Refining an antibody Fv against a lipocalin-like bacterial protein

The target is a lipocalin-like domain-containing protein from the bacterium Undibacterium, and the sequence used here may be one domain of it. The binder is an antibody Fv, a VH paired with a VL.

Target sequence: MRIALIYAAYFATISMLTLGDLSAQVLTQTNKDLGNGYRFQESKQINVSGRWHSDRSFKFLYFEKRHLCQCTEFSISPSGQYAVYQMTGSKEIASFRRDKNTVTVHSKLPLGKLKQVTWGKIEKNVELEIQTNSAGDETTLVKRRLKLP
Starting binder: VH: DVQLQESGPSLVKPSQTLSLTCSVTGDSESAGIWSWIRKFPGNRLEYMGYVYGRAYPFYNPSLKSRISITRDTSKNQYYLDLNSVTTEDTATYYCANLGLDYWGQGTLVTVSA VL: DIVLTQSPATLSVTPGNSVSLSCRASQSIYNDLHWYQQKSHESPRLLIKYASILESGIPSRFRGRGRGTRFRLSINSVETEDFGMYFCQQRYGLSLTFGGGTKLEIK

Predicted starting complex, target first:
């Protein structure tokens, strides 16, 4: 009850601040247990006044008590032994190995947005699709294969 | 590419509230997680806390009863309030992102009668 | 809280020589240990992340190693620009903490 009241009051204040613009924003938050010790928290900012603005989604990935990233994208391997993710701020792509509780940063990848992670049958083997920018032009999807340590 | 700048008073009297502003410019990942750190005389660093969005703070337990970190997304600013200060709160205050790879220049706050 | 203990508190070195700085954690933090440099009148600068990964733009004379509770920062052939404070920092726990720092100064 107390947390819900604080959250509701915060939402009400935000909504009143946006009424002058004929818009209101709703901040939603979900928590999802992904199994194998992983937890996902997402927060979305959704315009409900009839005009669609930003599709802002903030993804937080945890393993047990450890905060792994504020991520633009992540994927967990089928067994849960590995996670691959891209950090929001630095755009770095990293992997986490569950049984060693170890993060590795993969700095030799093309600069771009991580779009897809495809896990091999041996989960150390992973294929990444990265959307690269052309200056003012078309975007290109680049595939890279990694062997995770 | 991201720039952070602290602002606020350089002198605060004991028992007052220390209030600082962090302004964020450049690559505007404005909904990120932003934090406050302070450096005492003698070079000890203390992580003070962060806020996620508008409602999800984390505070260092040593400060929990006195600290508030809040955010104004419309101005790309976030704020530190530290209540009931003493001379032991004299420090250089920094704002930074959660990864601590972008830091402001820091602002010295002296707490003195 | 996870306590990080840095030693020595001060390290005097002649430029051109090599040094090693220590950071010890009160519990295992795996590789979640990061190193910062702070020169006079500057903000802290990230040098090494996740114990051993060099931040972009940092000279290769800086190297980090360690895992678990013991970590070291090495500087090969110290240059005059390297003098200042060095801090280790962990983010494994919910409460981020810093070591007490090592001052690197000219001998």
């Amino acid at each position: 009850m107390r947390i819900a009241l604080i959250y509701a009051a915060y939402f009400a204040t935000i909504s009143m601040l946006t009424l002058g613009d004929l818009s209101a924003q709703v901040l939603t938050q979900t928590n999802k247990d992904l199994g194998n010790g992983y937890r996902f928290q997402e927060s979305k900012q959704i315009n409900v006044s009839g005009r669609w603005h930003s599709d802002r989604s903030f993804k937080f990935l945890y393993f047990e008590k450890r905060h792994l990233c504020q991520c633009t994208e992540f994927s967990i391997s089928p067994s849960g032994q590995y996670a691959v993710y891209q950090m929001t701020g630095s755009k770095e792509i990293a992997s986490f190995r569950r049984d060693k509780n170890t993060v590795t940063v993969h700095s030799k990848l093309p600069l771009g947005k991580l779009k897809q992670v495809t896990w091999g049958k041996i989960e150390k083997n992973v294929e990444l699709e990265i959307q690269t920018n052309s200056a003012g032009d078309e975007t290109t999807l680049v595939k890279r294969r990694l062997k995770l340590p | 590419d991201v720039q952070l700048q602290e602002s606020g008073p350089s002198l605060v009297k004991p028992s007052q509230t220390l209030s600082l502003t962090c302004s964020v410019t450049g690559d505007s990942e404005s909904a990120g997680i932003w934090s406050w750190i302070r450096k005492f005389p003698g070079n000890r660093l203390e992580y003070m806390g962060y806020v996620y969005g508008r409602a999800y703070p984390f505070y260092n337990p040593s400060l929990k009863s006195r600290i508030s970190i809040t955010r104004d997304t419309s101005k790309n600013q976030y704020y530190l309030d530290l209540n009931s200060v003493t001379t032991e709160d004299t420090a250089t205050y920094y704002c930074a992102n959660l990864g601590l790879d972008y830091w402001g220049q820091g602002t010295l706050v002296t707490v003195s009668a | 809280d996870i306590v990080l203990t840095q030693s020595p508190a001060t390290l005097s070195v002649t430029p051109g020589n090599s040094v090693s700085l220590s950071c010890r954690a009160s519990q295992s933090i795996y590789n979640d240990l990061h190193w910062y440099q702070q020169k006079s009148h500057e903000s802290p600068r990230l040098l090494i992340k996740y114990a051993s990964i060099l931040e972009s733009g940092i000279p290769s004379r800086f190297r980090g190693r360690g895992r678990g509770t013991r970590f070291r920062l090495s500087i090969n052939s110290v240059e005059t620009e390297d003098f200042g404070m060095y801090f280790c920092q962990q983010r494994y726990g919910l409460s981020l903490t810093f070591g007490g720092g090592t001052k690197l100064e000219i001998k």

Residues are numbered sequentially along each chain, so antibody numbers may differ from standard schemes.

The site lies mostly on β-strands, with a few loop residues and K100 from a helix. It has three kinds of surface. Target F58, F60 and Y62 offer aromatic rings. Target R56, K65, R66, K91 and K100 bring positive charge, with E92 as a negative spot among them. Target Q25, Q29, S43 and Q45 form a more polar stretch, with L27 as a greasy patch.

In the starting model, VH I33 and Y52 lie against the phenylalanines, while VH Y56 touches Q29. The VL contributes charge pairs (D32 with target R66, K49 with target E92) and Y50, which rests on V103 and V105.

Every structure and binding effect described here is computed; none has been measured.

Each step below is compared with the baseline, the best design so far.

1. Q: Two CDR-H2 tyrosines change together, one to phenylalanine and one to threonine. Does VH Y52F/Y56T cost us anything in binding to the target?
A: Yes, binding is predicted to be weaker, and the baseline stays. Y52 packs against target S43, F58 and F60, and Y56 against Q29. The model places neither new side chain with confidence. Both replacements remove a tyrosine hydroxyl, and threonine also gives up the ring, which may be why the pair falls short. The two effects can't be separated here.

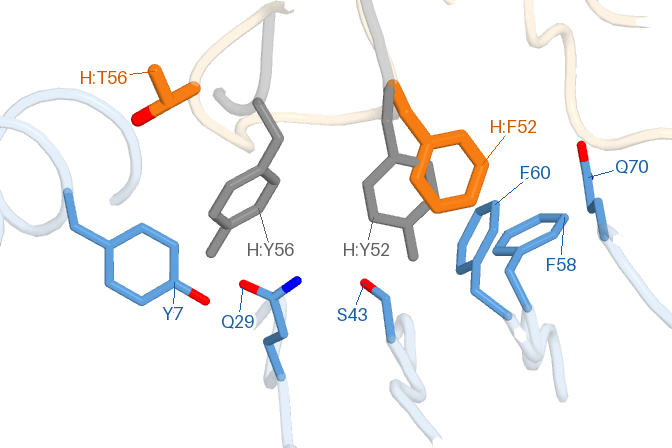
VH Y52F/Y56T laid onto the earlier design's pose, with the old side chains gray, the new ones orange and target residues including Q29, S43, F58 and F60 blue. Throughout, dashed lines are the polar contacts of just the one model drawn; a bond that most other predictions lack is treated as absent in the text.

2. Q: In CDR-H1, a glutamate is shortened to aspartate and a glycine gains a methyl group. How should the VH E29D/G32A variant be ranked against the baseline in binding the target?
A: About level, by prediction, so the baseline stays. E29 only grazes target T88, and D29 does much the same, reaching G89 too. G32 brushes F58 and Q70, whereas A32 brushes T88. The modelled pose shifts, and VH A31 (through its backbone) and R54 pick up hydrogen bonds to Q70 and Q25. One plausible reading is that D29 suffices because it keeps the negative charge.

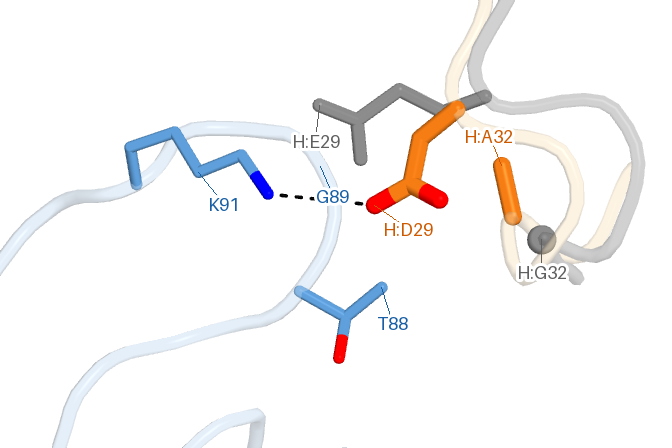
VH E29D/G32A, with the old binder laid onto the new pose, near target T88, G89 and K91.

3. Q: Now E29 alone becomes glycine. Is VH E29G likely to be harmful to binding?
A: Yes, likely harmful: the variant is predicted to bind less well than the baseline, which stays. Glycine has no side chain, so both the light touch on target T88 and the negative charge disappear, and the model is unsure of the new residue's position. Losing the charge near a largely positive surface may matter, but so slight a contact doesn't fully explain the result.

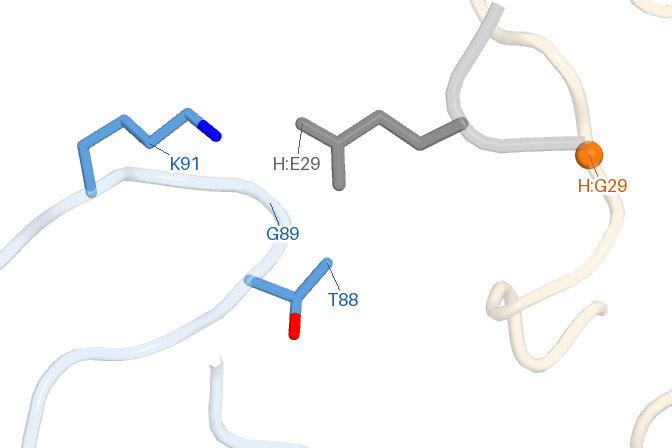
VH E29G laid onto the earlier design's pose, near target T88, G89 and K91.

4. Q: The neighbouring CDR-H1 glycine becomes glutamate. Does VH G32E cost us anything in binding to the target?
A: No, it is predicted to gain binding, and G32E is carried forward into a new baseline. G32 did little more than brush target F58 and Q70. E32 forms a salt bridge with R56 and packs against F58. The pose shifts as well, and VH Y52 gains a hydrogen bond to Q29. The likely reason is opposite charge: the acid meets an arginine that glycine couldn't engage.

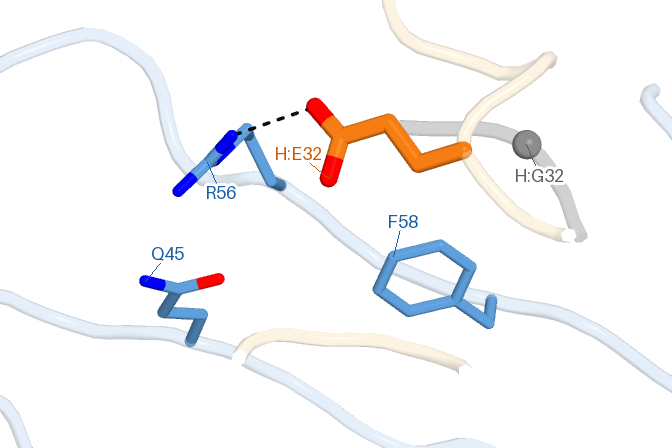
VH G32E, with the old binder laid onto the new pose, near target Q45, R56 and F58.

5. Q: Two CDR-L3 residues change, an arginine to threonine and a glycine to tyrosine. How should the VL R91T/G93Y variant be ranked against the baseline in binding the target?
A: Far below it, by prediction, and the baseline stays. R91 hydrogen-bonds to target H67, and G93 pairs backbone to backbone with K65. Neither replacement is placed with confidence. Threonine is shorter than arginine and tyrosine much bulkier than glycine, so either change could disturb this strand-facing loop. The pair doesn't reveal which one does the damage.

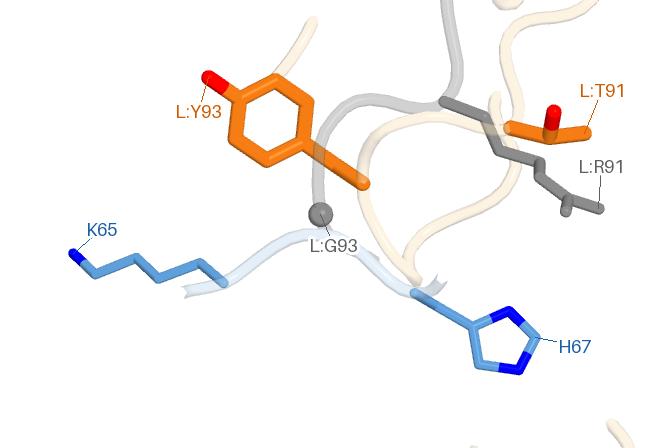
VL R91T/G93Y near target K65 and H67.

6. Q: One replacement is in CDR-H1, glutamate to glutamine, and the other in CDR-L2, tyrosine to tryptophan. Is VH E29Q/VL Y50W likely to be harmful to binding?
A: Yes, likely very harmful, so the baseline stays. VH E29 has no lasting target contact in this baseline, while VL Y50 packs on M87, V103 and V105. Neither new residue settles into a trusted position. Tryptophan may be too large for the space Y50 fills, but glutamine also removes a negative charge, and the two were never tried apart.

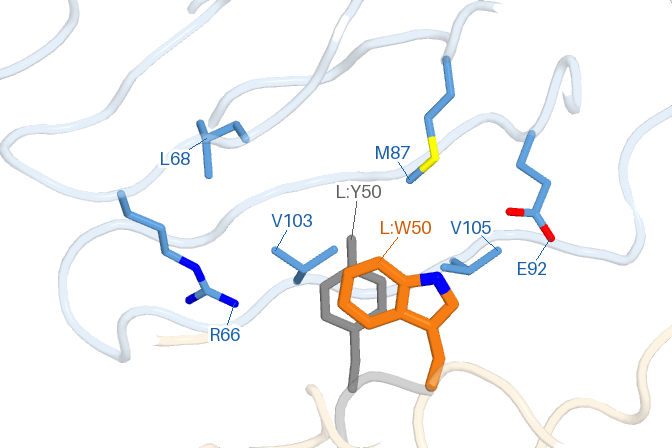
VL Y50W near target M87, E92, V103 and V105.

7. Q: A VL framework lysine beside CDR-L2 becomes tyrosine. Does VL K49Y cost us anything in binding to the target?
A: Yes, a large loss of binding is predicted, and the baseline stays. K49 forms a salt bridge with target E92. Tyrosine is neutral and can't replace that charge pair, and the model doesn't place it confidently. This is a single replacement, so the loss belongs to position 49, most likely through the missing positive charge.

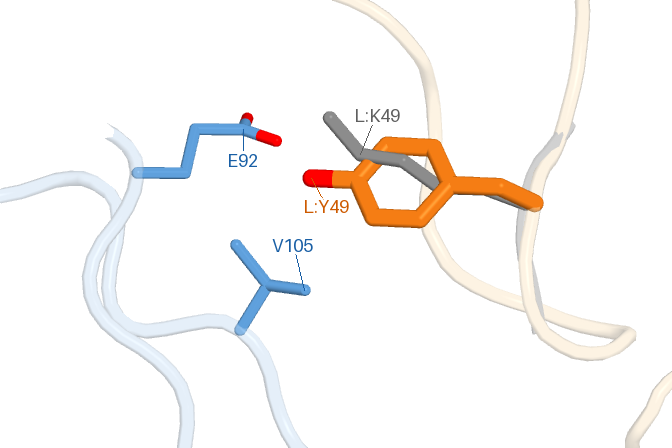
VL K49Y laid onto the earlier design's pose, near target E92 and V105.

8. Q: Back in CDR-H2, a tyrosine becomes isoleucine. How should the VH Y56I variant be ranked against the baseline in binding the target?
A: Roughly level, by prediction; the baseline stays. Y56 now packs on target L27 and hydrogen-bonds to its backbone, and I56 holds no steady contact at all. The pose shifts, VH E32 gains a hydrogen bond to the backbone of G89, and VH Y52 loses one to S43. The new contact may offset the lost ones.

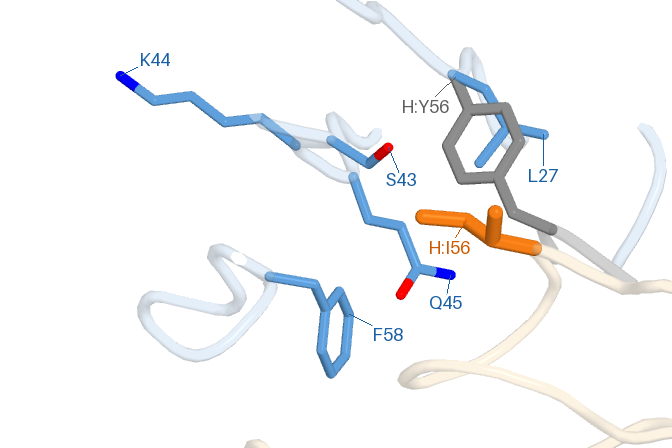
VH Y56I, with the old binder laid onto the new pose, near target L27, S43 and K44.

9. Q: Two adjacent CDR-H2 residues become large aromatics. Is VH A55F/Y56W likely to be harmful to binding?
A: No, likely beneficial, and both replacements are carried forward into a new baseline. A55 made no steady contact, but F55 packs on target L17 and L27. W56 gives up tyrosine's hydrogen bond to the L27 backbone, yet covers both L27 and S43. Added greasy, aromatic surface over a leucine is the probable gain, though the pair alone doesn't divide the credit.

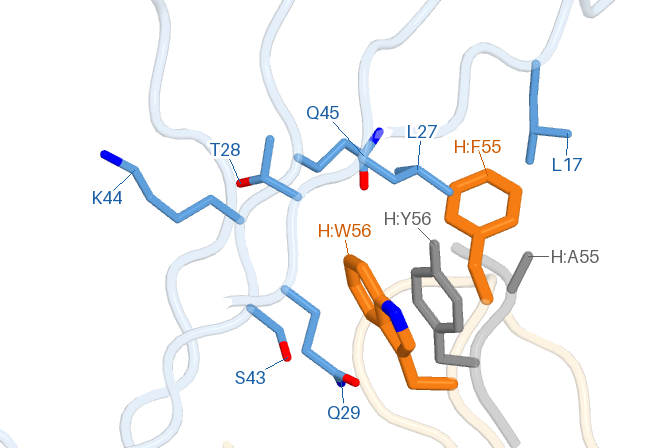
VH A55F/Y56W near target L17, L27, Q29 and S43.

10. Q: Two CDR-H2 aromatics change, one losing its hydroxyl and the other becoming asparagine. Does VH Y52F/W56N cost us anything in binding to the target?
A: Yes, weaker binding is predicted, and the baseline stays. F52 still packs on target S43, F58 and F60 but lacks the hydrogen bond to Q29. N56 merely skims L27, Q29 and S43, where W56 packed firmly. A small polar side chain is a poor substitute for an indole over leucine, which probably contributes, but the replacements came together.

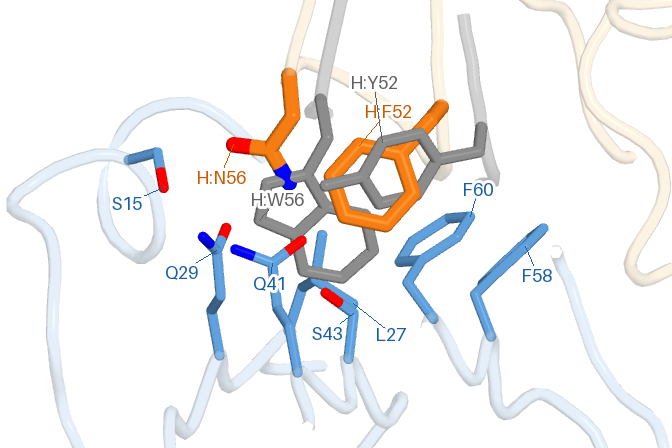
VH Y52F/W56N near target L27, Q29, S43, F58 and F60.

11. Q: With F55 in place, the tryptophan beside it returns to tyrosine. How should the VH W56Y variant be ranked against the baseline in binding the target?
A: Below it, by prediction, so W56 stays. Y56 still packs on target L27 but no longer on S43. Tryptophan's larger surface is the likely advantage. Because only this residue changes, the step shows that W56 itself helps when F55 is its neighbour.

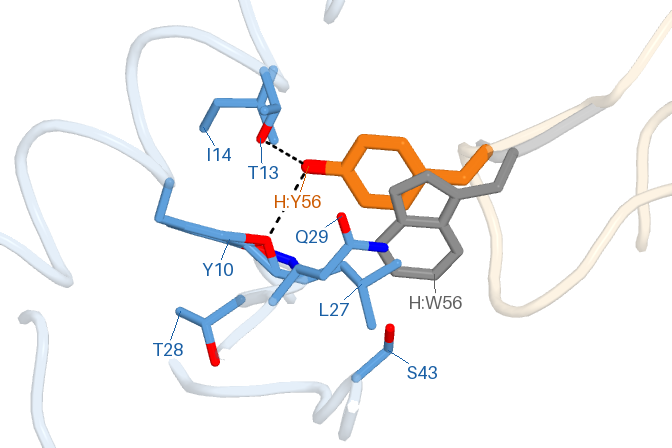
VH W56Y near target L27, T28, Q29 and S43.

12. Q: A CDR-L3 leucine becomes tyrosine. Is VL L94Y likely to be harmful to binding?
A: Yes, likely very harmful, and the baseline stays. L94 has only a glancing contact with target Y62, and Y94 has no lasting one. Elsewhere VH F55 trades L17 for Q25 and Q45, and the backbone of VH R54 gains a hydrogen bond to Q45. These contacts don't account for so large a drop.

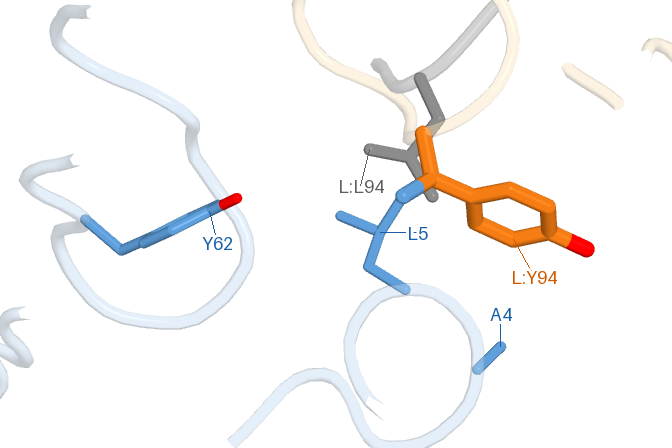
VL L94Y near target A4, L5 and Y62.

13. Q: In the short CDR-H3, a glycine becomes tyrosine. Does VH G99Y cost us anything in binding to the target?
A: No, a large gain in binding is predicted, and G99Y is carried forward into a new baseline. G99 made no steady contact. Y99 packs on target H67 and M87, and its side chain hydrogen-bonds to H67 and to the backbone of Q70. Nearby, VL Y92 and L94 gain contacts with K65, H67 and F60, though VL D32 no longer packs on R66. A side chain both aromatic and polar seems to suit this mixed spot.

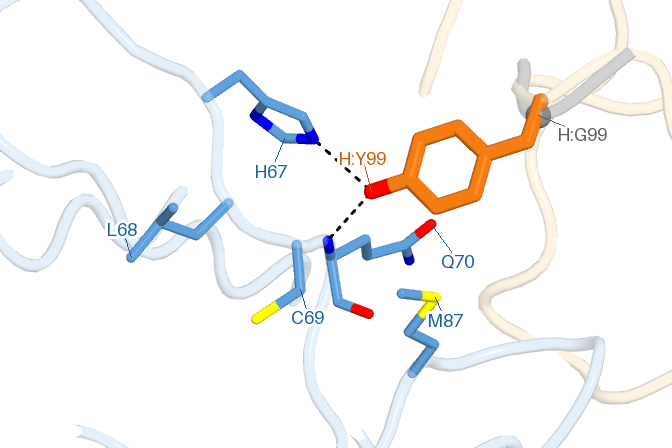
VH G99Y near target H67, C69, Q70 and M87.

14. Q: That CDR-H3 tyrosine becomes valine. How should the VH Y99V variant be ranked against the baseline in binding the target?
A: Below it, by prediction; Y99 stays. V99 has no steady target contact, so the packing and both hydrogen bonds vanish. The VL Y92 and L94 contacts gained in the previous step go too. Valine is probably too small, and it has no polar group to offer H67 or Q70.

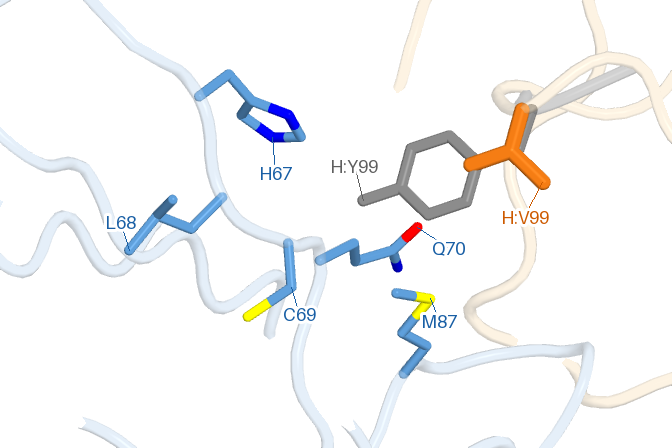
VH Y99V near target H67, C69, Q70 and M87.

15. Q: The central CDR-H2 tyrosine becomes glutamine. Is VH Y52Q likely to be harmful to binding?
A: No, likely neutral, and the baseline stays. Y52 hydrogen-bonds to target Q29 and packs on S43, F58 and F60. Q52 hydrogen-bonds to S43 instead and still packs on both phenylalanines. VH W56 also spreads onto Q29 and Q45. Glutamine lacks the ring but stays polar, which may be enough here.

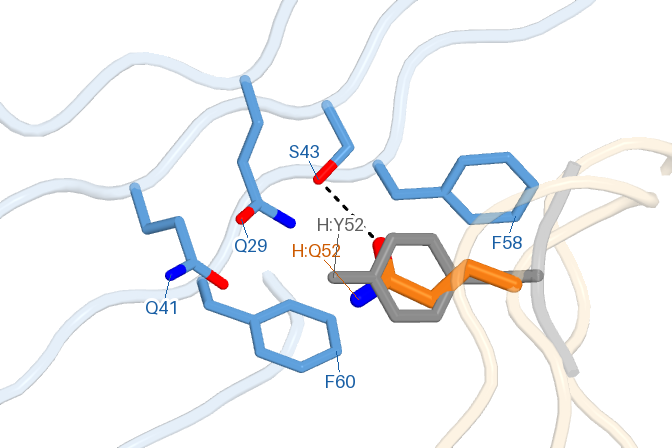
VH Y52Q near target Q29, S43, F58 and F60.

16. Q: The CDR-H3 tyrosine now becomes leucine. Does VH Y99L cost us anything in binding to the target?
A: Yes, weaker binding is predicted, and the baseline stays. L99 keeps the packing on target M87 but loses H67 and both hydrogen bonds. VL Y92 and L94 also lose contacts with H67 and F60. Leucine is greasy enough for the methionine, but it can't supply the polar half of tyrosine's role.

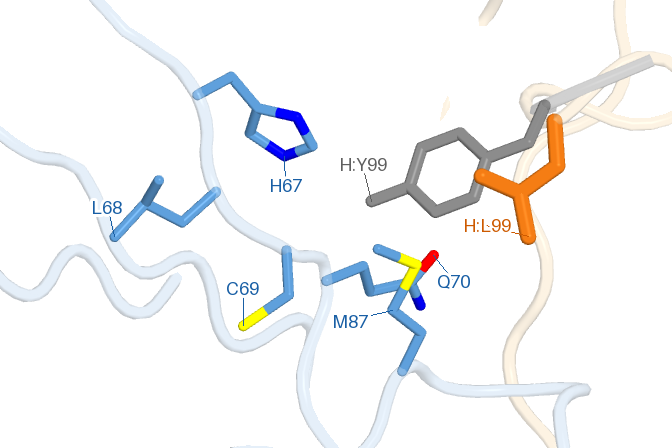
VH Y99L near target H67, C69, Q70 and M87.

The best design overall is the baseline set at step 13, carrying VH G32E, A55F, Y56W and G99Y. It is predicted to bind far better than the starting binder.

Final binder: VH: DVQLQESGPSLVKPSQTLSLTCSVTGDSESAEIWSWIRKFPGNRLEYMGYVYGRFWPFYNPSLKSRISITRDTSKNQYYLDLNSVTTEDTATYYCANLYLDYWGQGTLVTVSA VL: DIVLTQSPATLSVTPGNSVSLSCRASQSIYNDLHWYQQKSHESPRLLIKYASILESGIPSRFRGRGRGTRFRLSINSVETEDFGMYFCQQRYGLSLTFGGGTKLEIK

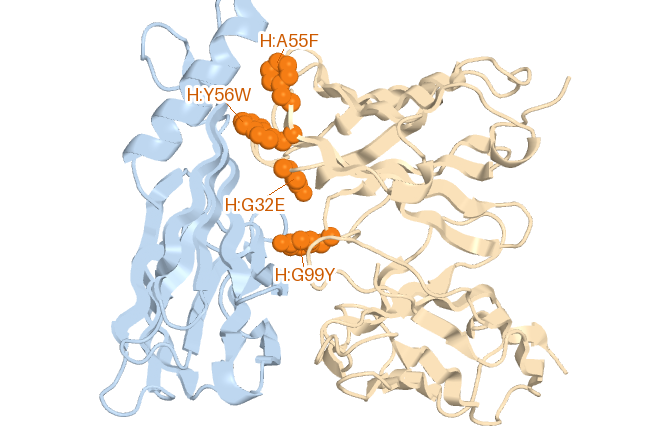
The whole final complex, with the target pale blue, the binder pale orange and the side chains that differ from the start shown as orange spheres.

What does this target want from a binder? The predictions favor the following.

In CDR-H3, VH position 99 wants tyrosine. Valine and leucine each fall short of it alone, so greasy bulk without a polar group is best avoided beside H67, Q70 and M87.

In CDR-H2, position 56 wants a broad aromatic over L27 and S43, and tryptophan beats tyrosine once F55 is present. F55 arrived with W56, so its own share is unknown. Position 52 tolerates tyrosine or glutamine, both able to hydrogen-bond; phenylalanine appears only in losing pairs, so the case against it is suggestive.

In CDR-H1, position 32 wants an acid to meet R56. Position 29 seems to prefer one too: glycine loses alone, aspartate holds level alongside G32A, and in the final model E29 forms a salt bridge with K91.

On the VL, keep K49 opposite E92, and keep L94, even though its contacts don't explain its importance. R91, G93 and Y50 are also safer left alone, although they changed only in pairs. VL N31, D32 and R67 make polar or charged contacts in the final model, but no step tests them.